The target was dTTP/UTP pyrophosphatase from the Terrabacteria group.

Target sequence: MTDAPRFVLASGSPRRSLLLSAAGYTFTVSPPEIDEAPLSGEEPADMVLRLASAKAAAVVEKGTVVLAADTVVVRDGAILGKPIDAPDAVAILESLSGRAHSVLTGWTVRHGEQERFGVTESRVVFADRSHAELVDYVARTEPFDKAGAYALQGDDGWLVTEVRGSRANVMGLPLAEIAEALAAFGIERSTPQS

Starting minibinder sequence: MKTEVKYKIEGKKLKAKIETEDDGNKTAKIFEDVGVDGNEAGLRHLLLKLIEAAKAVNYDVEKLKRQFKKAAEEFLKQQ

All structures and outcomes here were computed rather than measured, with each effect judged by comparing the predicted interfaces of two designs.

The first step was H45→N, in helix 1 of the binder, with the starting design as the reference. The histidine had packed against the target's L49 and F117. Predicted binding was greatly reduced. The variant could not be placed on the target with confidence, so its contacts were unknown. Asparagine is smaller and has no ring, and it probably made a poor cover for this leucine and phenylalanine.

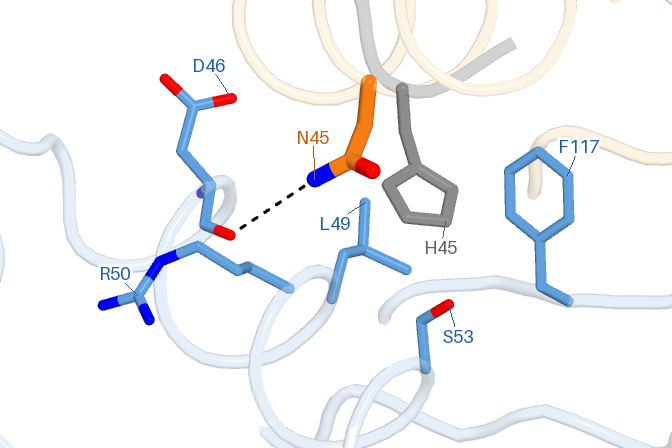
Binder mutation H45→N near target D46, L49, R50, S53 and F117, with the old side chain in gray, the new one in orange and the target's residues in blue. Only one of the repeated predictions is pictured each time, with dashes for its possible hydrogen bonds; only those that persist from model to model count as bonds in the text.

F31→M changed a residue in the binder's strand 3 that lay against the target's E115. The variant was expected to be a much weaker binder, and again no reliable bound arrangement emerged. Methionine is hydrophobic too, so the flat, rigid shape of the ring may have been what mattered, either for resting on E115 or for holding the strand in place.

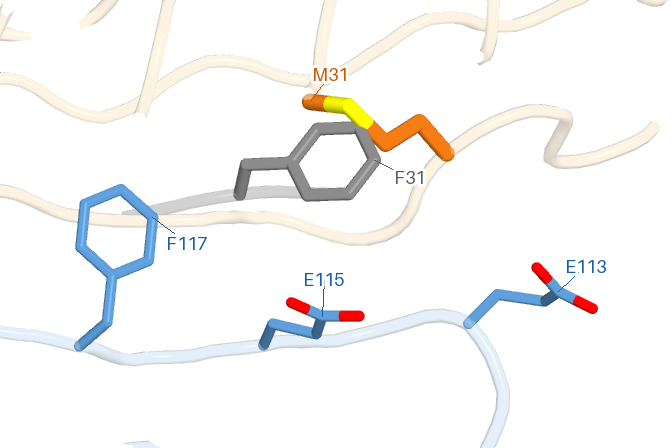
Binder mutation F31→M, with the variant laid onto the earlier design's pose beside target E113, E115 and F117.

D37→H fell in the loop after strand 3. The aspartate had formed a backbone hydrogen bond with the target's V119, packed against T120 and E121, and made a hydrogen bond to the backbone of E121. Predicted binding was improved, and this design became the reference. The histidine only grazed V119 and E121, so the contacts did not explain the gain. One possibility was that it helped to remove a negative charge from beside the acidic E121.

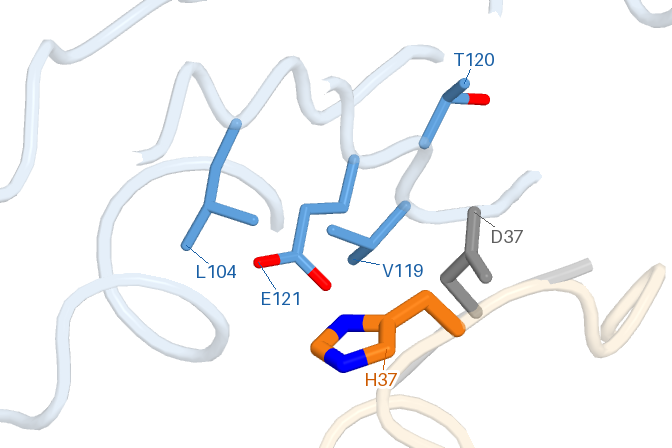
Binder mutation D37→H with target L104, V119, T120 and E121.

The next step, G38→I, put a side chain on the neighboring loop position, where glycine had made no lasting contact with the target. It left predicted binding essentially unchanged, and glycine was kept. The isoleucine packed against the target's A45, L104 and V119, while the binder's H37 gained contact with T120 and a hydrogen bond to the E121 backbone. A hydrophobic group evidently fitted here, but its benefit may have been offset by the loss of glycine's flexibility in the loop.

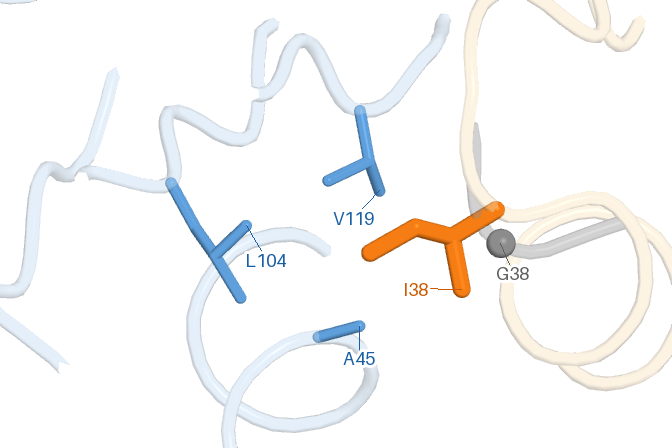
Binder mutation G38→I with target A45, L104 and V119.

Y7→F removed a hydroxyl group from a residue in the binder's strand 1 that had no steady contact with the target. The variant was expected to bind about as well as the reference and was not carried forward. Phenylalanine also stayed clear of the target, and the retained ring probably served the binder's own fold much as before.

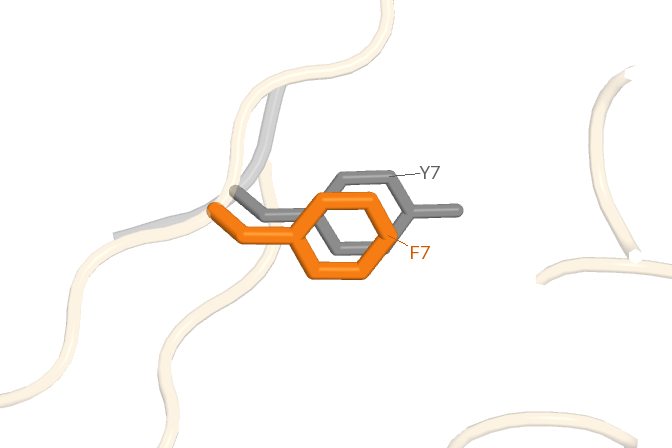
Binder mutation Y7→F, with no target residue close enough to be drawn.

K29→A shortened a lysine in strand 3 that both packed against the target's E113 and formed a salt bridge with it. Predicted binding was reduced, so the lysine stayed. Alanine made only marginal contact with E113. The loss likely reflected both things a lysine offers a glutamate, a positive tip to pair with and a long aliphatic stem to rest against.

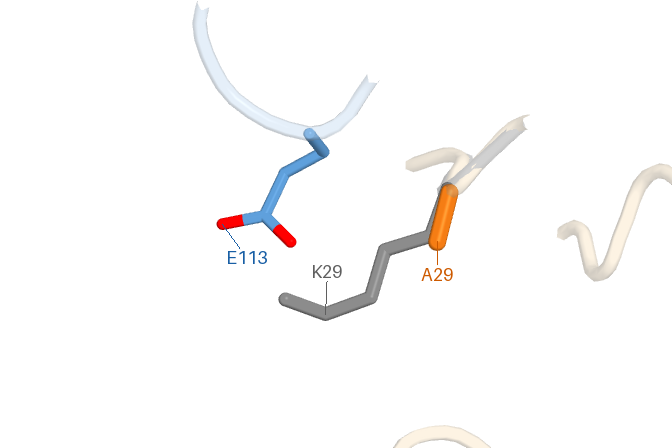
Binder mutation K29→A with target E113.

With G35→S, the mutation was at the start of the binder's loop after strand 3, where glycine just brushed the target's F117. There was no appreciable change in predicted binding, and the reference stood. The serine formed a hydrogen bond to the backbone of the target's V119. Such a bond can be worth little when it merely replaces one to water, which may have been the case here.

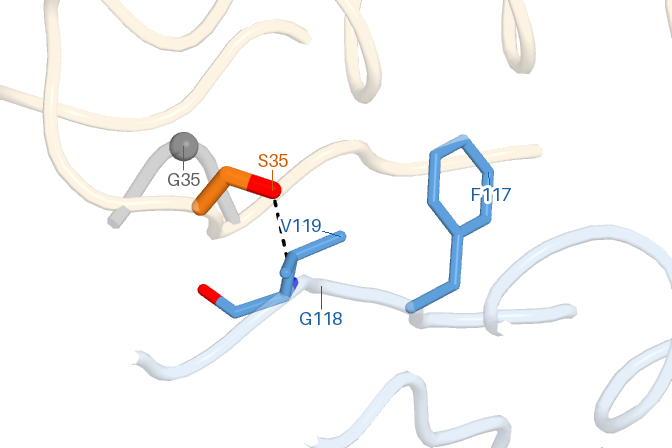
Binder mutation G35→S with target F117, G118 and V119.

D33→F replaced an aspartate in strand 3 that packed against the target's F117. The result was expected to be a stronger binder, and it became the reference, now carrying both F33 and H37. The phenylalanine packed against F117 and extended to G118. Elsewhere, the binder's H37 picked up contact with T120 and a hydrogen bond to the E121 backbone, and its K15 came close to the like-charged R116 of the target. An aromatic ring probably suited F117 better than a carboxylate had, and a glycine such as G118 leaves room for a ring to lie over the backbone. Phenylalanine also favors a strand conformation more than aspartate does.

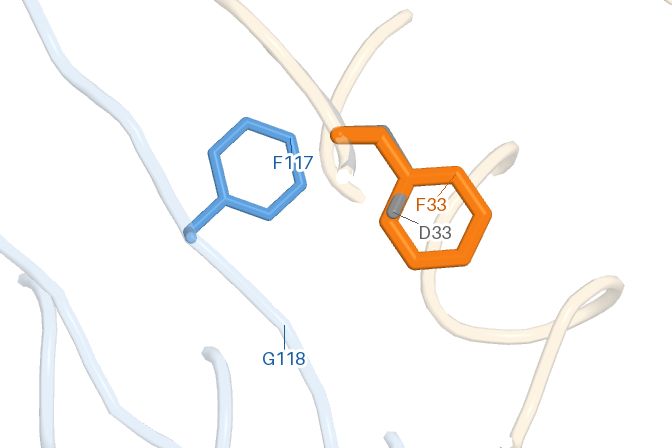
Binder mutation D33→F with target F117 and G118.

A28→I enlarged a strand 3 residue that had only a glancing contact with the target's E113. Predicted binding stayed about the same, and the mutation was not kept. Isoleucine reached E113 no better than alanine had, which suggested that the extra bulk had no target surface to cover.

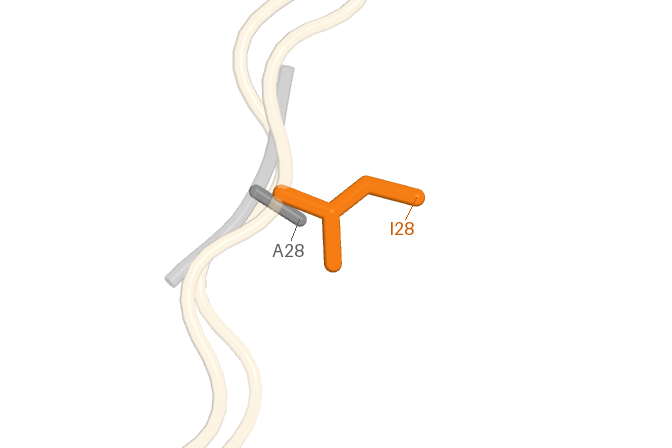
Binder mutation A28→I, with no target residue close enough to be drawn.

The step I30→Q concerned a strand 3 residue whose backbone was hydrogen bonded to the target's E113 and E115 and whose side chain packed against Q114. This variant was expected to be neither a stronger nor a weaker binder, and isoleucine remained. Glutamine lost the packing against Q114 but kept the backbone bonds. The position therefore seemed to contribute mainly by pairing with the target's strand, which many side chains allow.

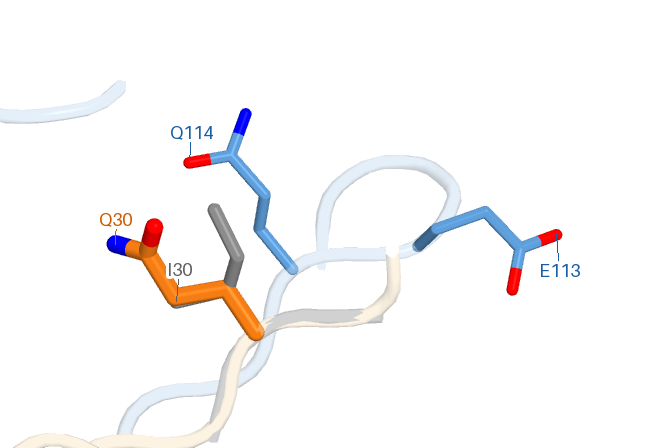
Binder mutation I30→Q with target E113 and Q114.

H45→F returned to the helix 1 histidine that rested on the target's L49 and F117. Predicted binding was practically unchanged, so the reference kept its histidine. Phenylalanine preserved both contacts and added the target's R50 and S53, without any net benefit. Taken with the large predicted loss for asparagine, this suggested that the site needed a ring of adequate size more than it needed histidine's polar nitrogens.

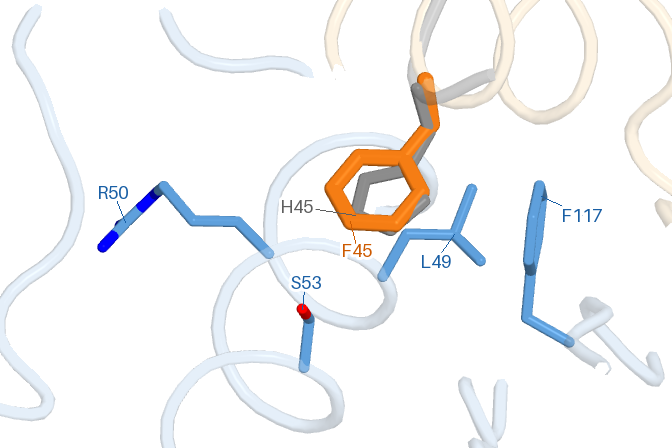
Binder mutation H45→F with target L49, R50, S53 and F117.

K13→A removed a lysine from the binder's strand 2 that formed a salt bridge with the target's E180 but also sat near the positively charged R116. The mutation made little difference to predicted binding and was set aside. Alanine had no persistent target contact, and the binder's K15 was no longer close to R116 either. Losing an attraction and relieving repulsion may have roughly canceled. Compared with K29→A, this showed that salt bridges in the same interface need not matter equally.

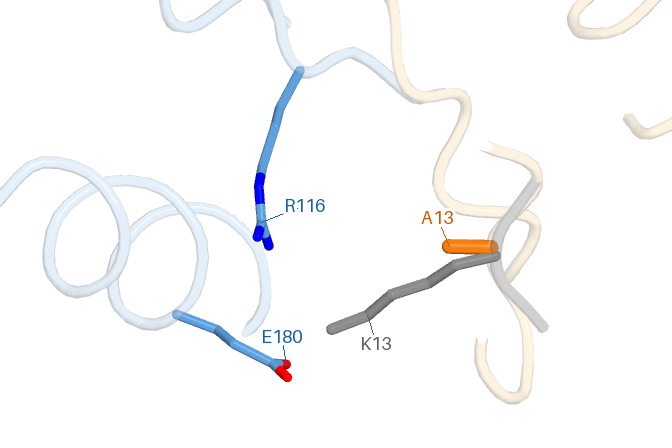
Binder mutation K13→A with target R116 and E180.

A28→S placed a small polar group at the strand 3 position where alanine only skimmed the target's E113. Predicted binding was again about level with the reference, which was retained. Serine made the same faint contact. With alanine, isoleucine and serine all behaving alike, this side chain appeared to lie outside the working part of the interface.

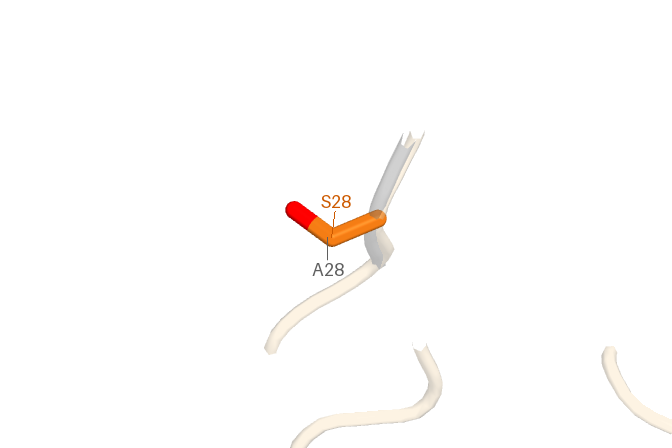
Binder mutation A28→S, with no target residue close enough to be drawn.

V34→A trimmed a strand 3 valine that packed against the target's W107 and shared a backbone hydrogen bond with F117. The variant was expected to bind much like the reference and was not adopted. Alanine kept both the W107 contact and the backbone bond. A single methyl group was apparently enough to meet the tryptophan, and the strand pairing did not seem to depend on valine's branches.

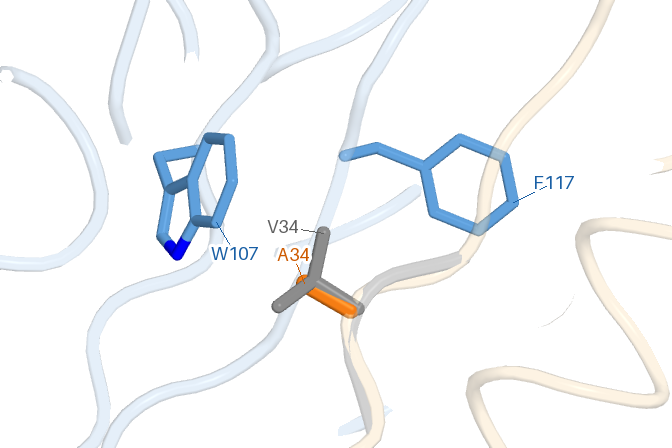
Binder mutation V34→A with target W107 and F117.

L46→K introduced a charge in helix 1 of the binder, where leucine packed against the target's F117. Predicted binding fell sharply, and the leucine was kept. Lysine still touched F117, and the only other difference was that the binder's K15 no longer lay near the target's R116, so the contacts alone did not account for the drop. A likely reason was the cost of partly burying a charged group in a hydrophobic cluster, which could also have disturbed the packing of the binder's helix against its own sheet.

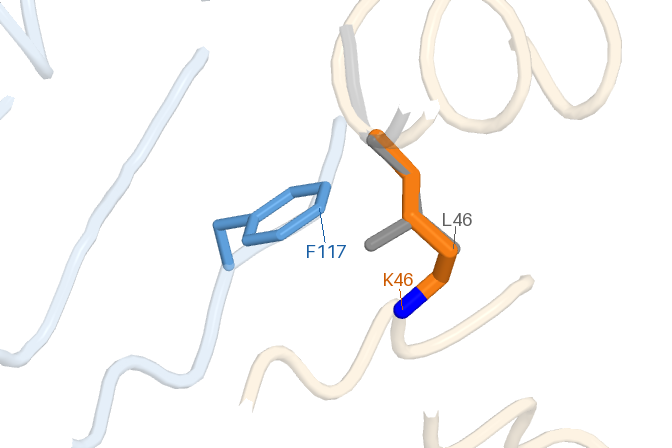
Binder mutation L46→K with target F117.

The best design overall was the starting sequence with D33→F + D37→H. It was expected to be a much stronger binder than the start, and its interface was predicted with confidence.

Final sequence: MKTEVKYKIEGKKLKAKIETEDDGNKTAKIFEFVGVHGNEAGLRHLLLKLIEAAKAVNYDVEKLKRQFKKAAEEFLKQQ

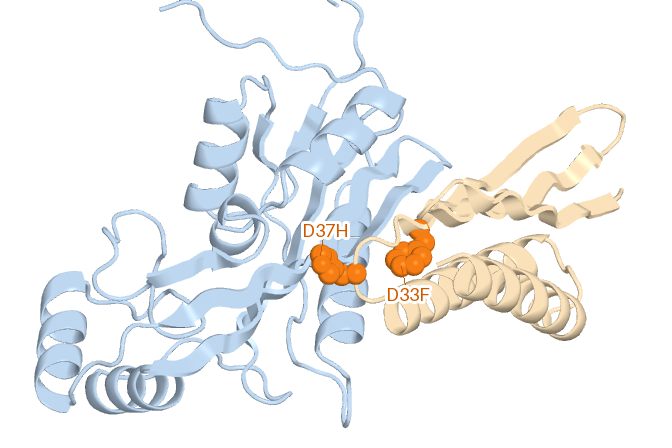
The final complex, with the target in pale blue, the binder in pale orange and the side chains that differ from the start as orange spheres.

Against this target, the predictions favored a binder strand paired with the target's E113 to F117 stretch through the backbones of binder residues 30, 32 and 34, and a cluster of side chains around the target's F117. That cluster did best with phenylalanine at binder position 33, a ring such as histidine or phenylalanine at 45, and leucine at 46. Along the strand, the predictions also favored phenylalanine at 31 against the target's E115 and lysine at 29 facing E113. In the loop, histidine was preferred to aspartate at 37, beside the target's E121. The final model also held salt bridges from binder E32, R44 and K49 to target R116, D46 and E115, respectively, although no step tested them.

Binder positions 7, 13, 28, 30, 34, 35 and 38 tolerated the substitutions tried, and added contacts at 35, 38 and 45 brought no predicted gain. The predictions argued against giving up the rings at 31 or 45, removing the lysine at 29, leaving aspartate at 33 or 37, and putting a charged residue such as lysine at 46 next to the target's F117.